The target is a bacterial YHS domain-containing protein. The site of interest consists largely of loops, including a stretch rich in proline, glycine and nonpolar side chains and another containing neighbouring cysteines and a serine, with charged helical residues alongside.

Target sequence: MPEKSAEVVVLGNGSDPVNGAKLEGTPLLLEHKQWRIGFASEETRKRFEKNPMRYYAKLSLEPTADGRLLKVDGQAYEKALAADCPIMGGEIDPEGEVFILHRGFKIYFCCWSGCADEFLANAAKHYAHYGLIEREGKLVRK

The starting design is a 77-residue minibinder: QTLAEILADYLRQAETASLRRLRRIQKRVLRMLHRFERENPDGDYDGDPEIRYKNDLYFNAMRRIKALIEEREREQQ

All structures and binding outcomes here are computed, not measured. Every mutation is in the binder, and each variant is compared with the working design, the best one so far.

Q: In helix 2, binder Glu37 touches target Cys111 and hydrogen-bonds to Trp112 and Ser113, while the binder's loop residue Asp44 rests against target Lys50. What does Glu37Tyr + Asp44Glu do?

A: It is predicted to weaken binding, and the binder has no reliable placement. Tyrosine probably cannot reproduce the carboxylate's hydrogen bonds, though either mutation could be responsible.

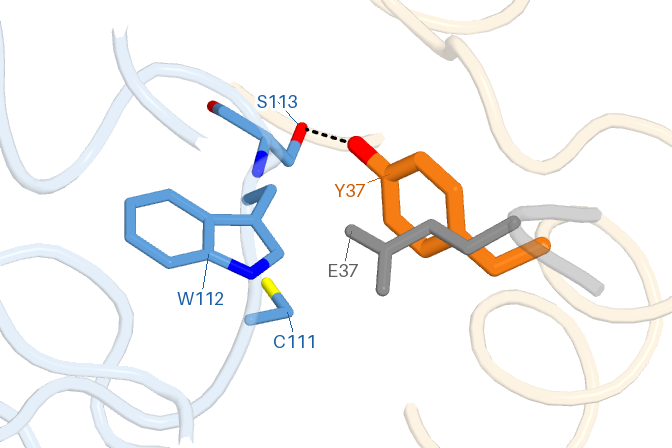
Glu37Tyr beside target Cys111, Trp112 and Ser113, with the old side chain gray, the new one orange and target residues blue. Here and below, any dashes link polar atoms that lie close in one sampled model; the description keeps to bonds found in a majority of the models.

Q: Binder Gln26, in helix 2, hydrogen-bonds to the backbone of target Gly89. What happens with Gln26Tyr?

A: Predicted binding weakens sharply, and the docking becomes uncertain. A rigid ring seems a poor substitute for a slender amide that can reach the target's backbone.

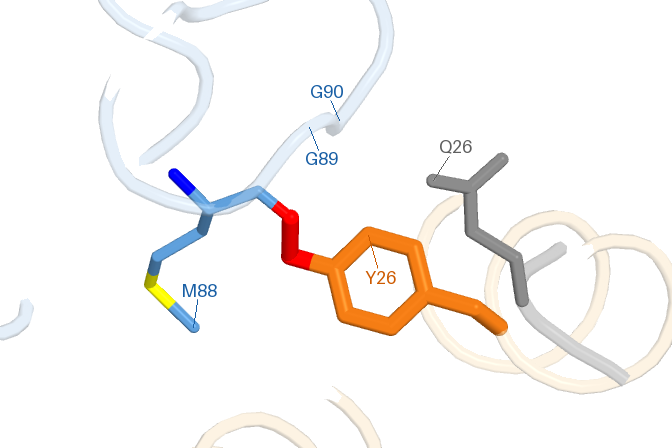
Gln26Tyr near target Met88, Gly89 and Gly90.

Q: Binder Leu30 in helix 2 contacts target Gly90 and Cys110, and binder Lys66 in helix 3 lies along target Pro86 to Gly89. How does Leu30Gly + Lys66Pro fare?

A: The pair is predicted to weaken binding greatly, with no dependable model of the complex. Both mutations remove packing surface and tend to destabilize helices, so either could explain it.

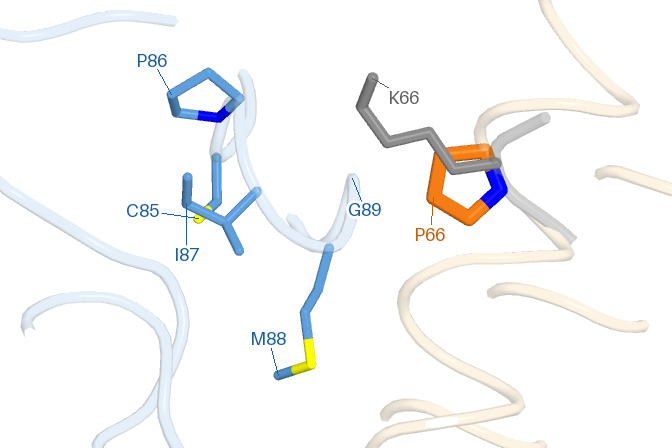
Lys66Pro by target Cys85 to Gly89, with the variant laid onto the earlier design's pose.

Q: In the binder's loop, Asp44 touches target Lys50 and Asp46 has no steady partner. What about Asp44Gly + Asp46Asn?

A: This is predicted to strengthen binding and becomes the working design. Asn46 sits against target Lys50 and forms a backbone-to-backbone hydrogen bond with it, while Gly44 only grazes target Asn51. Binder Tyr45 gains contact with target Asp117, and binder Pro41 loses its bond to target Arg54. A more flexible, less acidic loop may settle better, though the two effects cannot be separated.

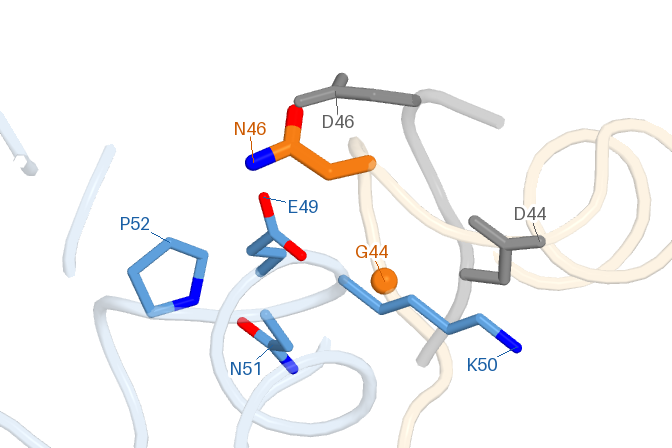
Asp44Gly + Asp46Asn near target Glu49 to Pro52.

Q: Binder Gln26 bonds to target Gly89, and binder Lys66 covers target Pro86 to Gly89, now bonding to the Pro86 backbone. What follows from Gln26Trp + Lys66Ala?

A: A large weakening of binding is predicted, and the binder's position is unresolved. Tryptophan may share tyrosine's difficulty at 26, and alanine is probably too short to replace lysine's contacts.

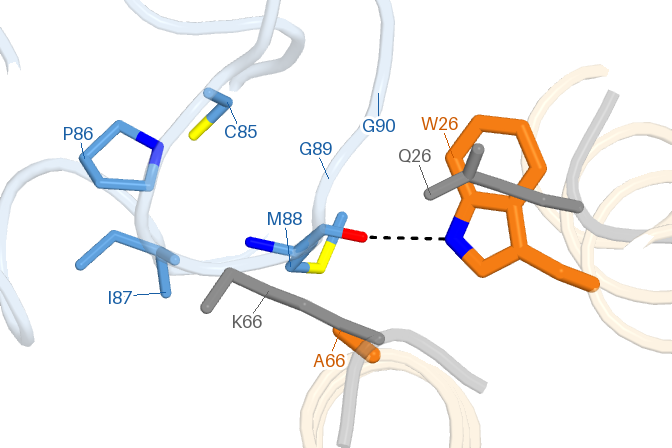
Gln26Trp + Lys66Ala along target Cys85 to Gly90.

Q: Binder Gln26 and Leu30 meet target Gly89 and Gly90, respectively. What comes of Gln26Tyr + Leu30Asn?

A: Binding is predicted to be much weaker, again without a trustworthy pose. Tyr26 had that effect alone, so we learn little about Asn30 beyond its offering no rescue.

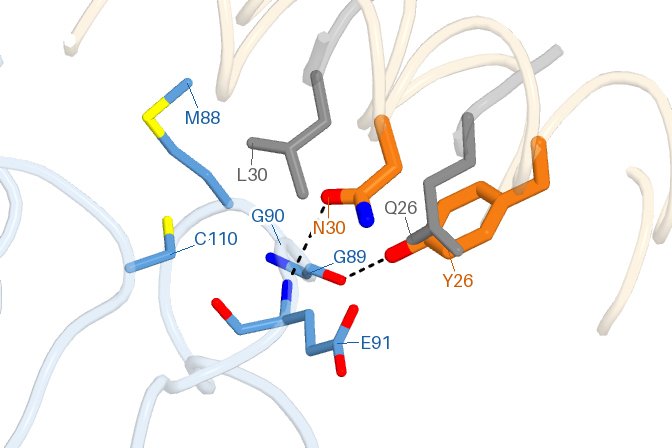
Gln26Tyr + Leu30Asn near target Met88 to Glu91 and Cys110.

Q: The backbone of binder Gly43, in the loop, hydrogen-bonds to target Asn51, and binder Met62 in helix 3 touches target Met88. How does Gly43Leu + Met62Gln do?

A: It is predicted to weaken binding severely, leaving no clear docking arrangement. Leucine may crowd the loop, or polar glutamine may spoil a nonpolar contact between methionines.

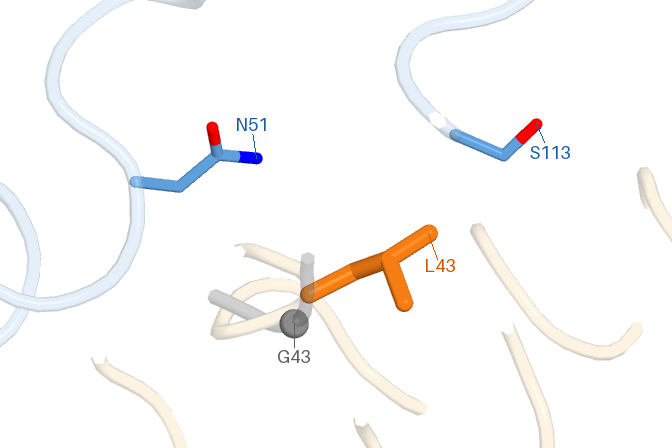
Gly43Leu with target Asn51 and Ser113.

Q: Binder Phe59, in helix 3, nestles against target Ile87, Met88 and Gly114. What does Phe59Arg bring?

A: Predicted binding strengthens, and Arg59 joins the working design. It keeps contact with target Met88, hydrogen-bonds to the Ser113 backbone and forms a salt bridge with Glu118. Arginine likely suits this border between nonpolar and acidic surface because it has both a hydrocarbon stem and a charged tip.

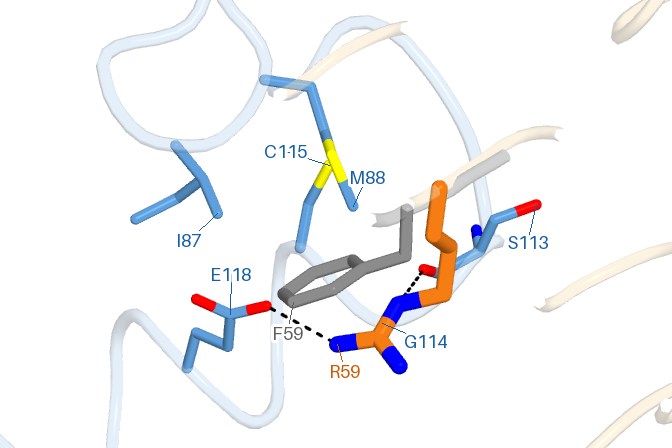
Phe59Arg among target Ile87, Met88, Ser113 and Glu118.

Q: One helical turn along, binder Arg63 now forms its own salt bridge with target Glu118. What is the effect of Arg63Lys?

A: The swap is predicted to strengthen binding and is kept. Lys63 preserves the bridge, while binder Lys66 gains contact with target Pro86 and binder Tyr45 loses a hydrogen bond to target Asp117. These contacts do not clearly explain the gain, though lysine's smaller tip may fit better beside Arg59.

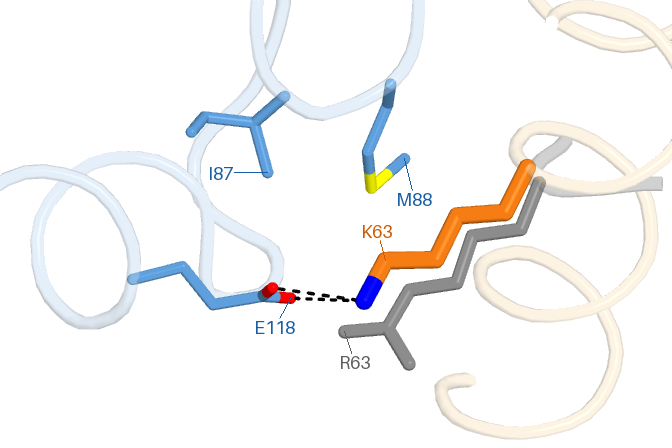
Arg63Lys near target Ile87, Met88 and Glu118.

Q: Binder Arg59 engages target Met88, Ser113 and Glu118, and binder Lys66 spans target Pro86 to Gly89. What happens with Arg59Phe + Lys66Phe?

A: The prediction is far weaker binding. Phe66 touches the same residues as lysine, and Phe59 makes broad contact but forms neither the hydrogen bond nor the salt bridge. Losing these is a plausible cause, although Phe66 may contribute.

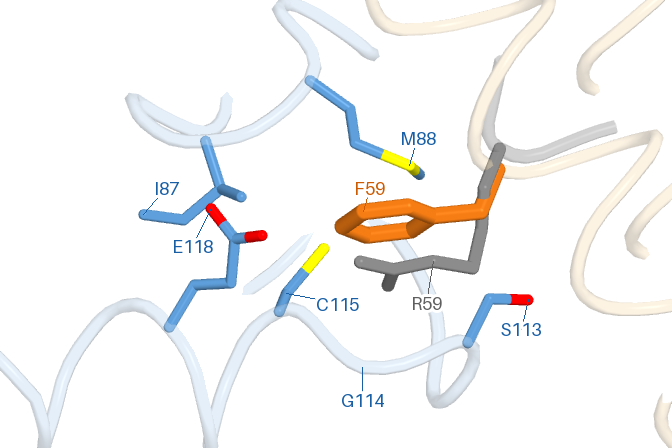
Arg59Phe among target Ile87, Met88, Ser113 and Glu118.

Q: Binder Leu30 contacts target Gly90 and Cys110, while binder Asn46 hydrogen-bonds to the backbones of target Glu49 and Lys50. What about Leu30His + Asn46Asp?

A: Together they are predicted to weaken binding. His30 trades target Cys110 for Glu91, and Asp46 only brushes target Glu49 and Lys50. Aspartate lacks asparagine's side-chain hydrogen-bond donor and may be repelled by Glu49, but histidine could share the cost.

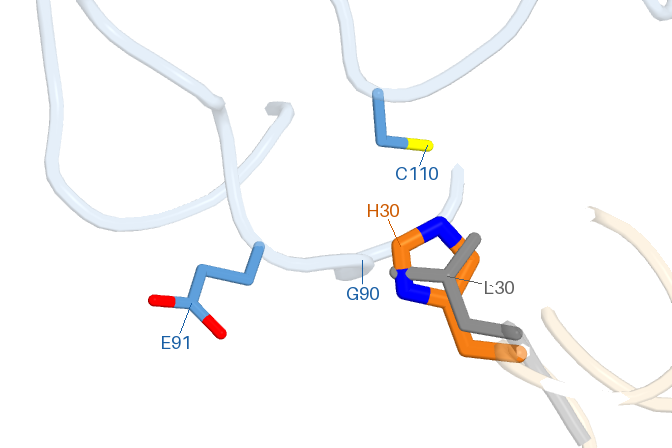
Leu30His near target Gly90, Glu91 and Cys110.

Q: With binder Leu30 against target Gly90 and Cys110, and binder Lys63 paired with target Glu118, how does Leu30Ile + Lys63Arg compare?

A: Modelled binding weakens markedly. Both new residues keep the same partners, so the contacts offer no explanation. Arg63 undoes an earlier gain, and isoleucine, which branches close to the backbone, may fit the helix less well.

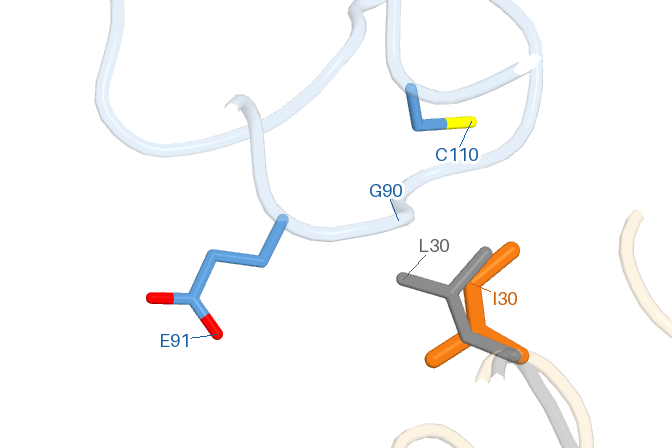
Leu30Ile beside target Gly90, Glu91 and Cys110.

Q: Binder Lys66 runs along target Pro86, Ile87, Met88 and Gly89. What does Lys66Asp do?

A: It is predicted to weaken binding. Asp66 reaches only target Met88 and Gly89. The shorter side chain covers less of the loop, and its negative charge may sit poorly near backbone carbonyls.

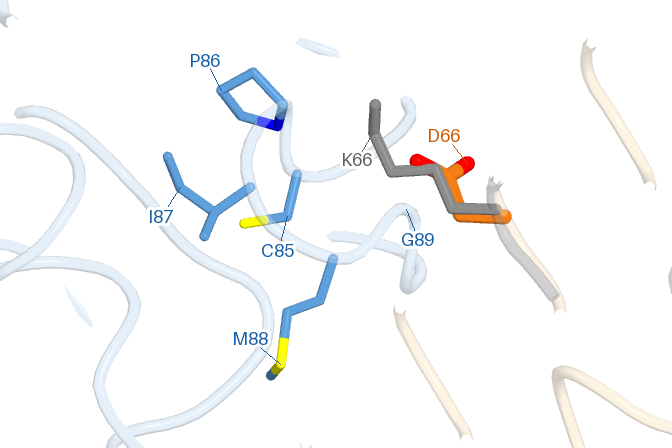
Lys66Asp along target Cys85 to Gly89.

Q: Binder Asn55, in helix 3, hydrogen-bonds to target Ser113. What follows from Asn55Tyr?

A: Expected binding weakens substantially. Binder Tyr55 hardly meets Ser113, and binder Glu37 loses its packing with target Trp112 and its bond to the Ser113 backbone. The bulky ring probably disturbs the neighbouring interface.

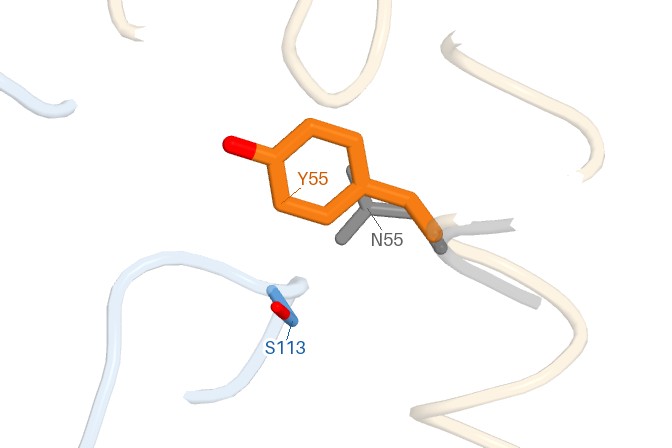
Asn55Tyr next to target Ser113.

Q: Binder Asn46 bonds to target Glu49 and Lys50, and binder Arg59 to target Ser113 and Glu118. What comes of Asn46Asp + Arg59Phe?

A: This combination is predicted to weaken binding heavily. Asp46 makes only faint contact, and Phe59 offers packing alone. Each reverses an earlier mutation, and the loss of polar links at both positions is the likely reason.

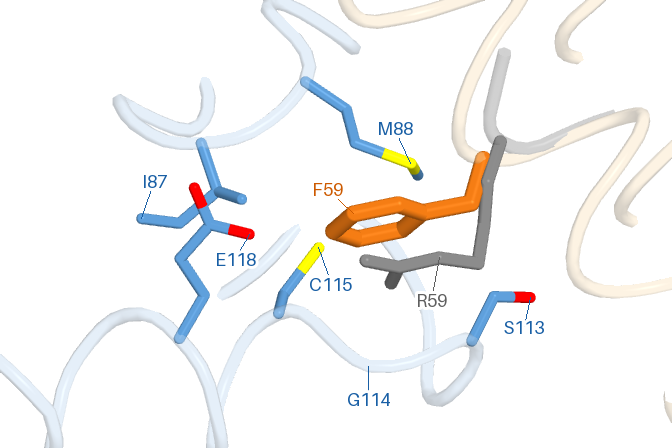
Arg59Phe with target Ile87, Met88, Ser113 to Cys115 and Glu118.

Q: In the binder's loop, Gly43 now lacks a steady contact, and Tyr45 leans on target Gly114 and Asp117. How does Gly43Ser + Tyr45Pro fare?

A: Stronger binding is predicted, and both mutations are carried forward. The Ser43 backbone hydrogen-bonds to target Asn51, Pro45 lightly touches target Lys50 and Asn51, and binder Asp48 gains a salt bridge with Lys50. The pair may steady the loop in a favorable shape, though neither is tested alone.

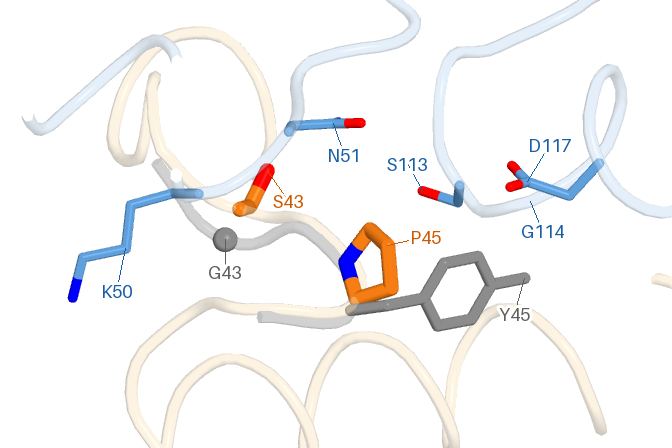
Gly43Ser + Tyr45Pro near target Lys50, Asn51, Ser113, Gly114 and Asp117.

Q: Binder Asn55 both touches and hydrogen-bonds to target Ser113. What is the effect of Asn55Ser?

A: Predicted binding is essentially unchanged, and the working design keeps Asn55. Ser55 makes only marginal contact with target Ser113, suggesting that the hydrogen bond contributes little.

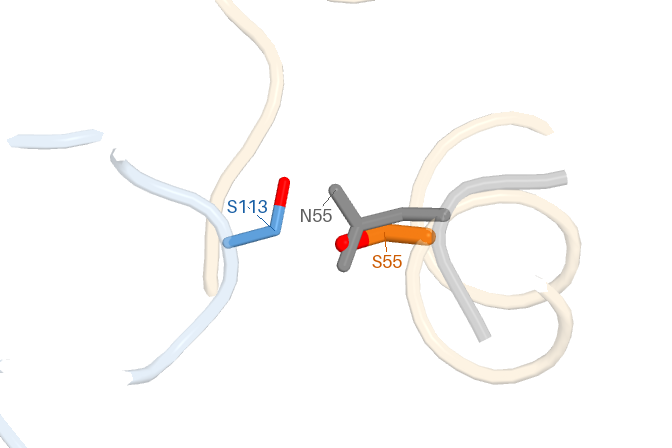
Asn55Ser next to target Ser113.

Q: Binder Gln26 bonds to the backbone of target Gly89, and binder Asp48 in the loop pairs with target Lys50. What about Gln26Glu + Asp48Tyr?

A: These are predicted to weaken binding considerably. Glu26 merely skims target Gly89 and Gly90, probably because it cannot donate a hydrogen bond to a carbonyl. Tyr48 touches target Lys50 but forms no salt bridge. Either loss could matter.

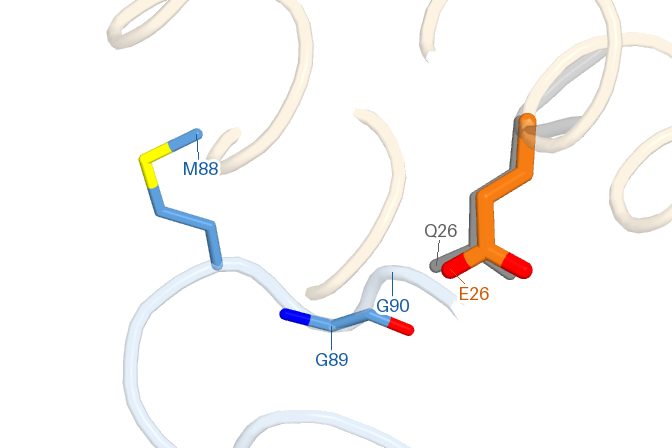
Gln26Glu near target Met88, Gly89 and Gly90.

Q: Binder Phe36 in helix 2 has no steady target contact, and binder Asn55 bonds to target Ser113. What does Phe36Trp + Asn55Met do?

A: It is predicted to strengthen binding and becomes the working design. Met55 rests against target Ser113, which Trp36 just reaches, and binder Lys63 gains contact with target Met88. Binder Asp42 and Ser43 lose contacts. Flexible methionine may fill space that rigid tyrosine could not, but Trp36 may also contribute.

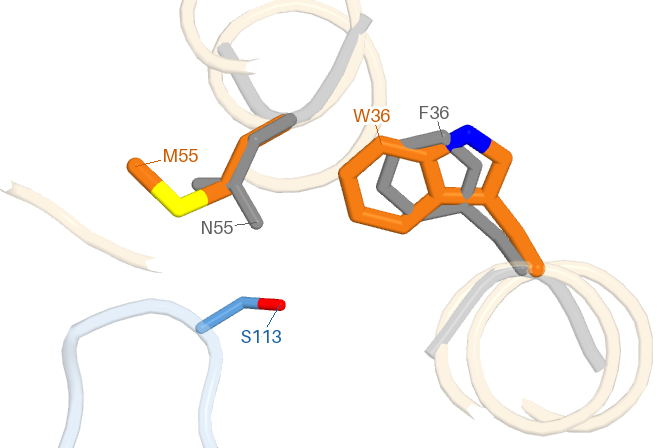
Phe36Trp + Asn55Met around target Ser113.

That variant is the best overall, with a confidently modelled interface and predicted binding far stronger than at the start. Its sequence is: QTLAEILADYLRQAETASLRRLRRIQKRVLRMLHRWERENPDSGPNGDPEIRYKMDLYRNAMKRIKALIEEREREQQ

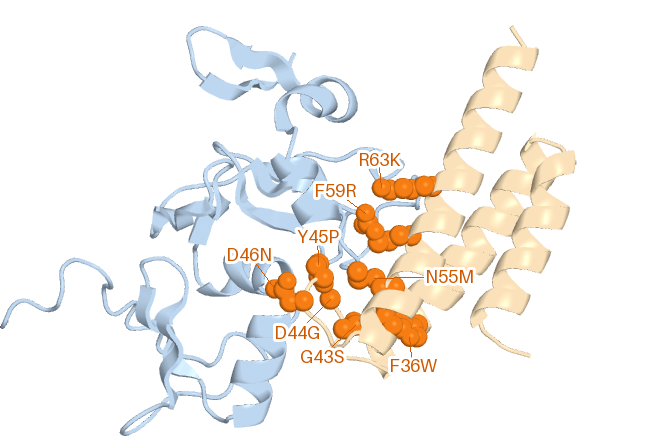
The final complex, with the target pale blue, the binder pale orange and side chains that differ from the start as orange spheres.

What does this target want from a binder? Along target Pro86 to Gly90, the predictions favor slender side chains: Gln26 to bond with the backbone and a long Lys66 to lie across the loop. Binder Leu30 and Met62 add nonpolar contact, and binder His34 and Glu37 hydrogen-bond to the stretch from target Cys110 to Ser113, though none of these four is tested alone.

Near target Glu118, the predictions favor positive charge, with arginine at binder position 59 and lysine at 63. Around target Glu49 to Asn51, they favor a binder loop with Ser43, Gly44, Pro45 and Asn46, plus Asp48 to meet Lys50. Binder position 55 tolerates serine, and is favored as methionine together with Trp36.

The clearest things to avoid, on these predictions, are tyrosine at binder positions 26 or 55, aspartate at 66, and giving up Arg59's polar links for an aromatic ring.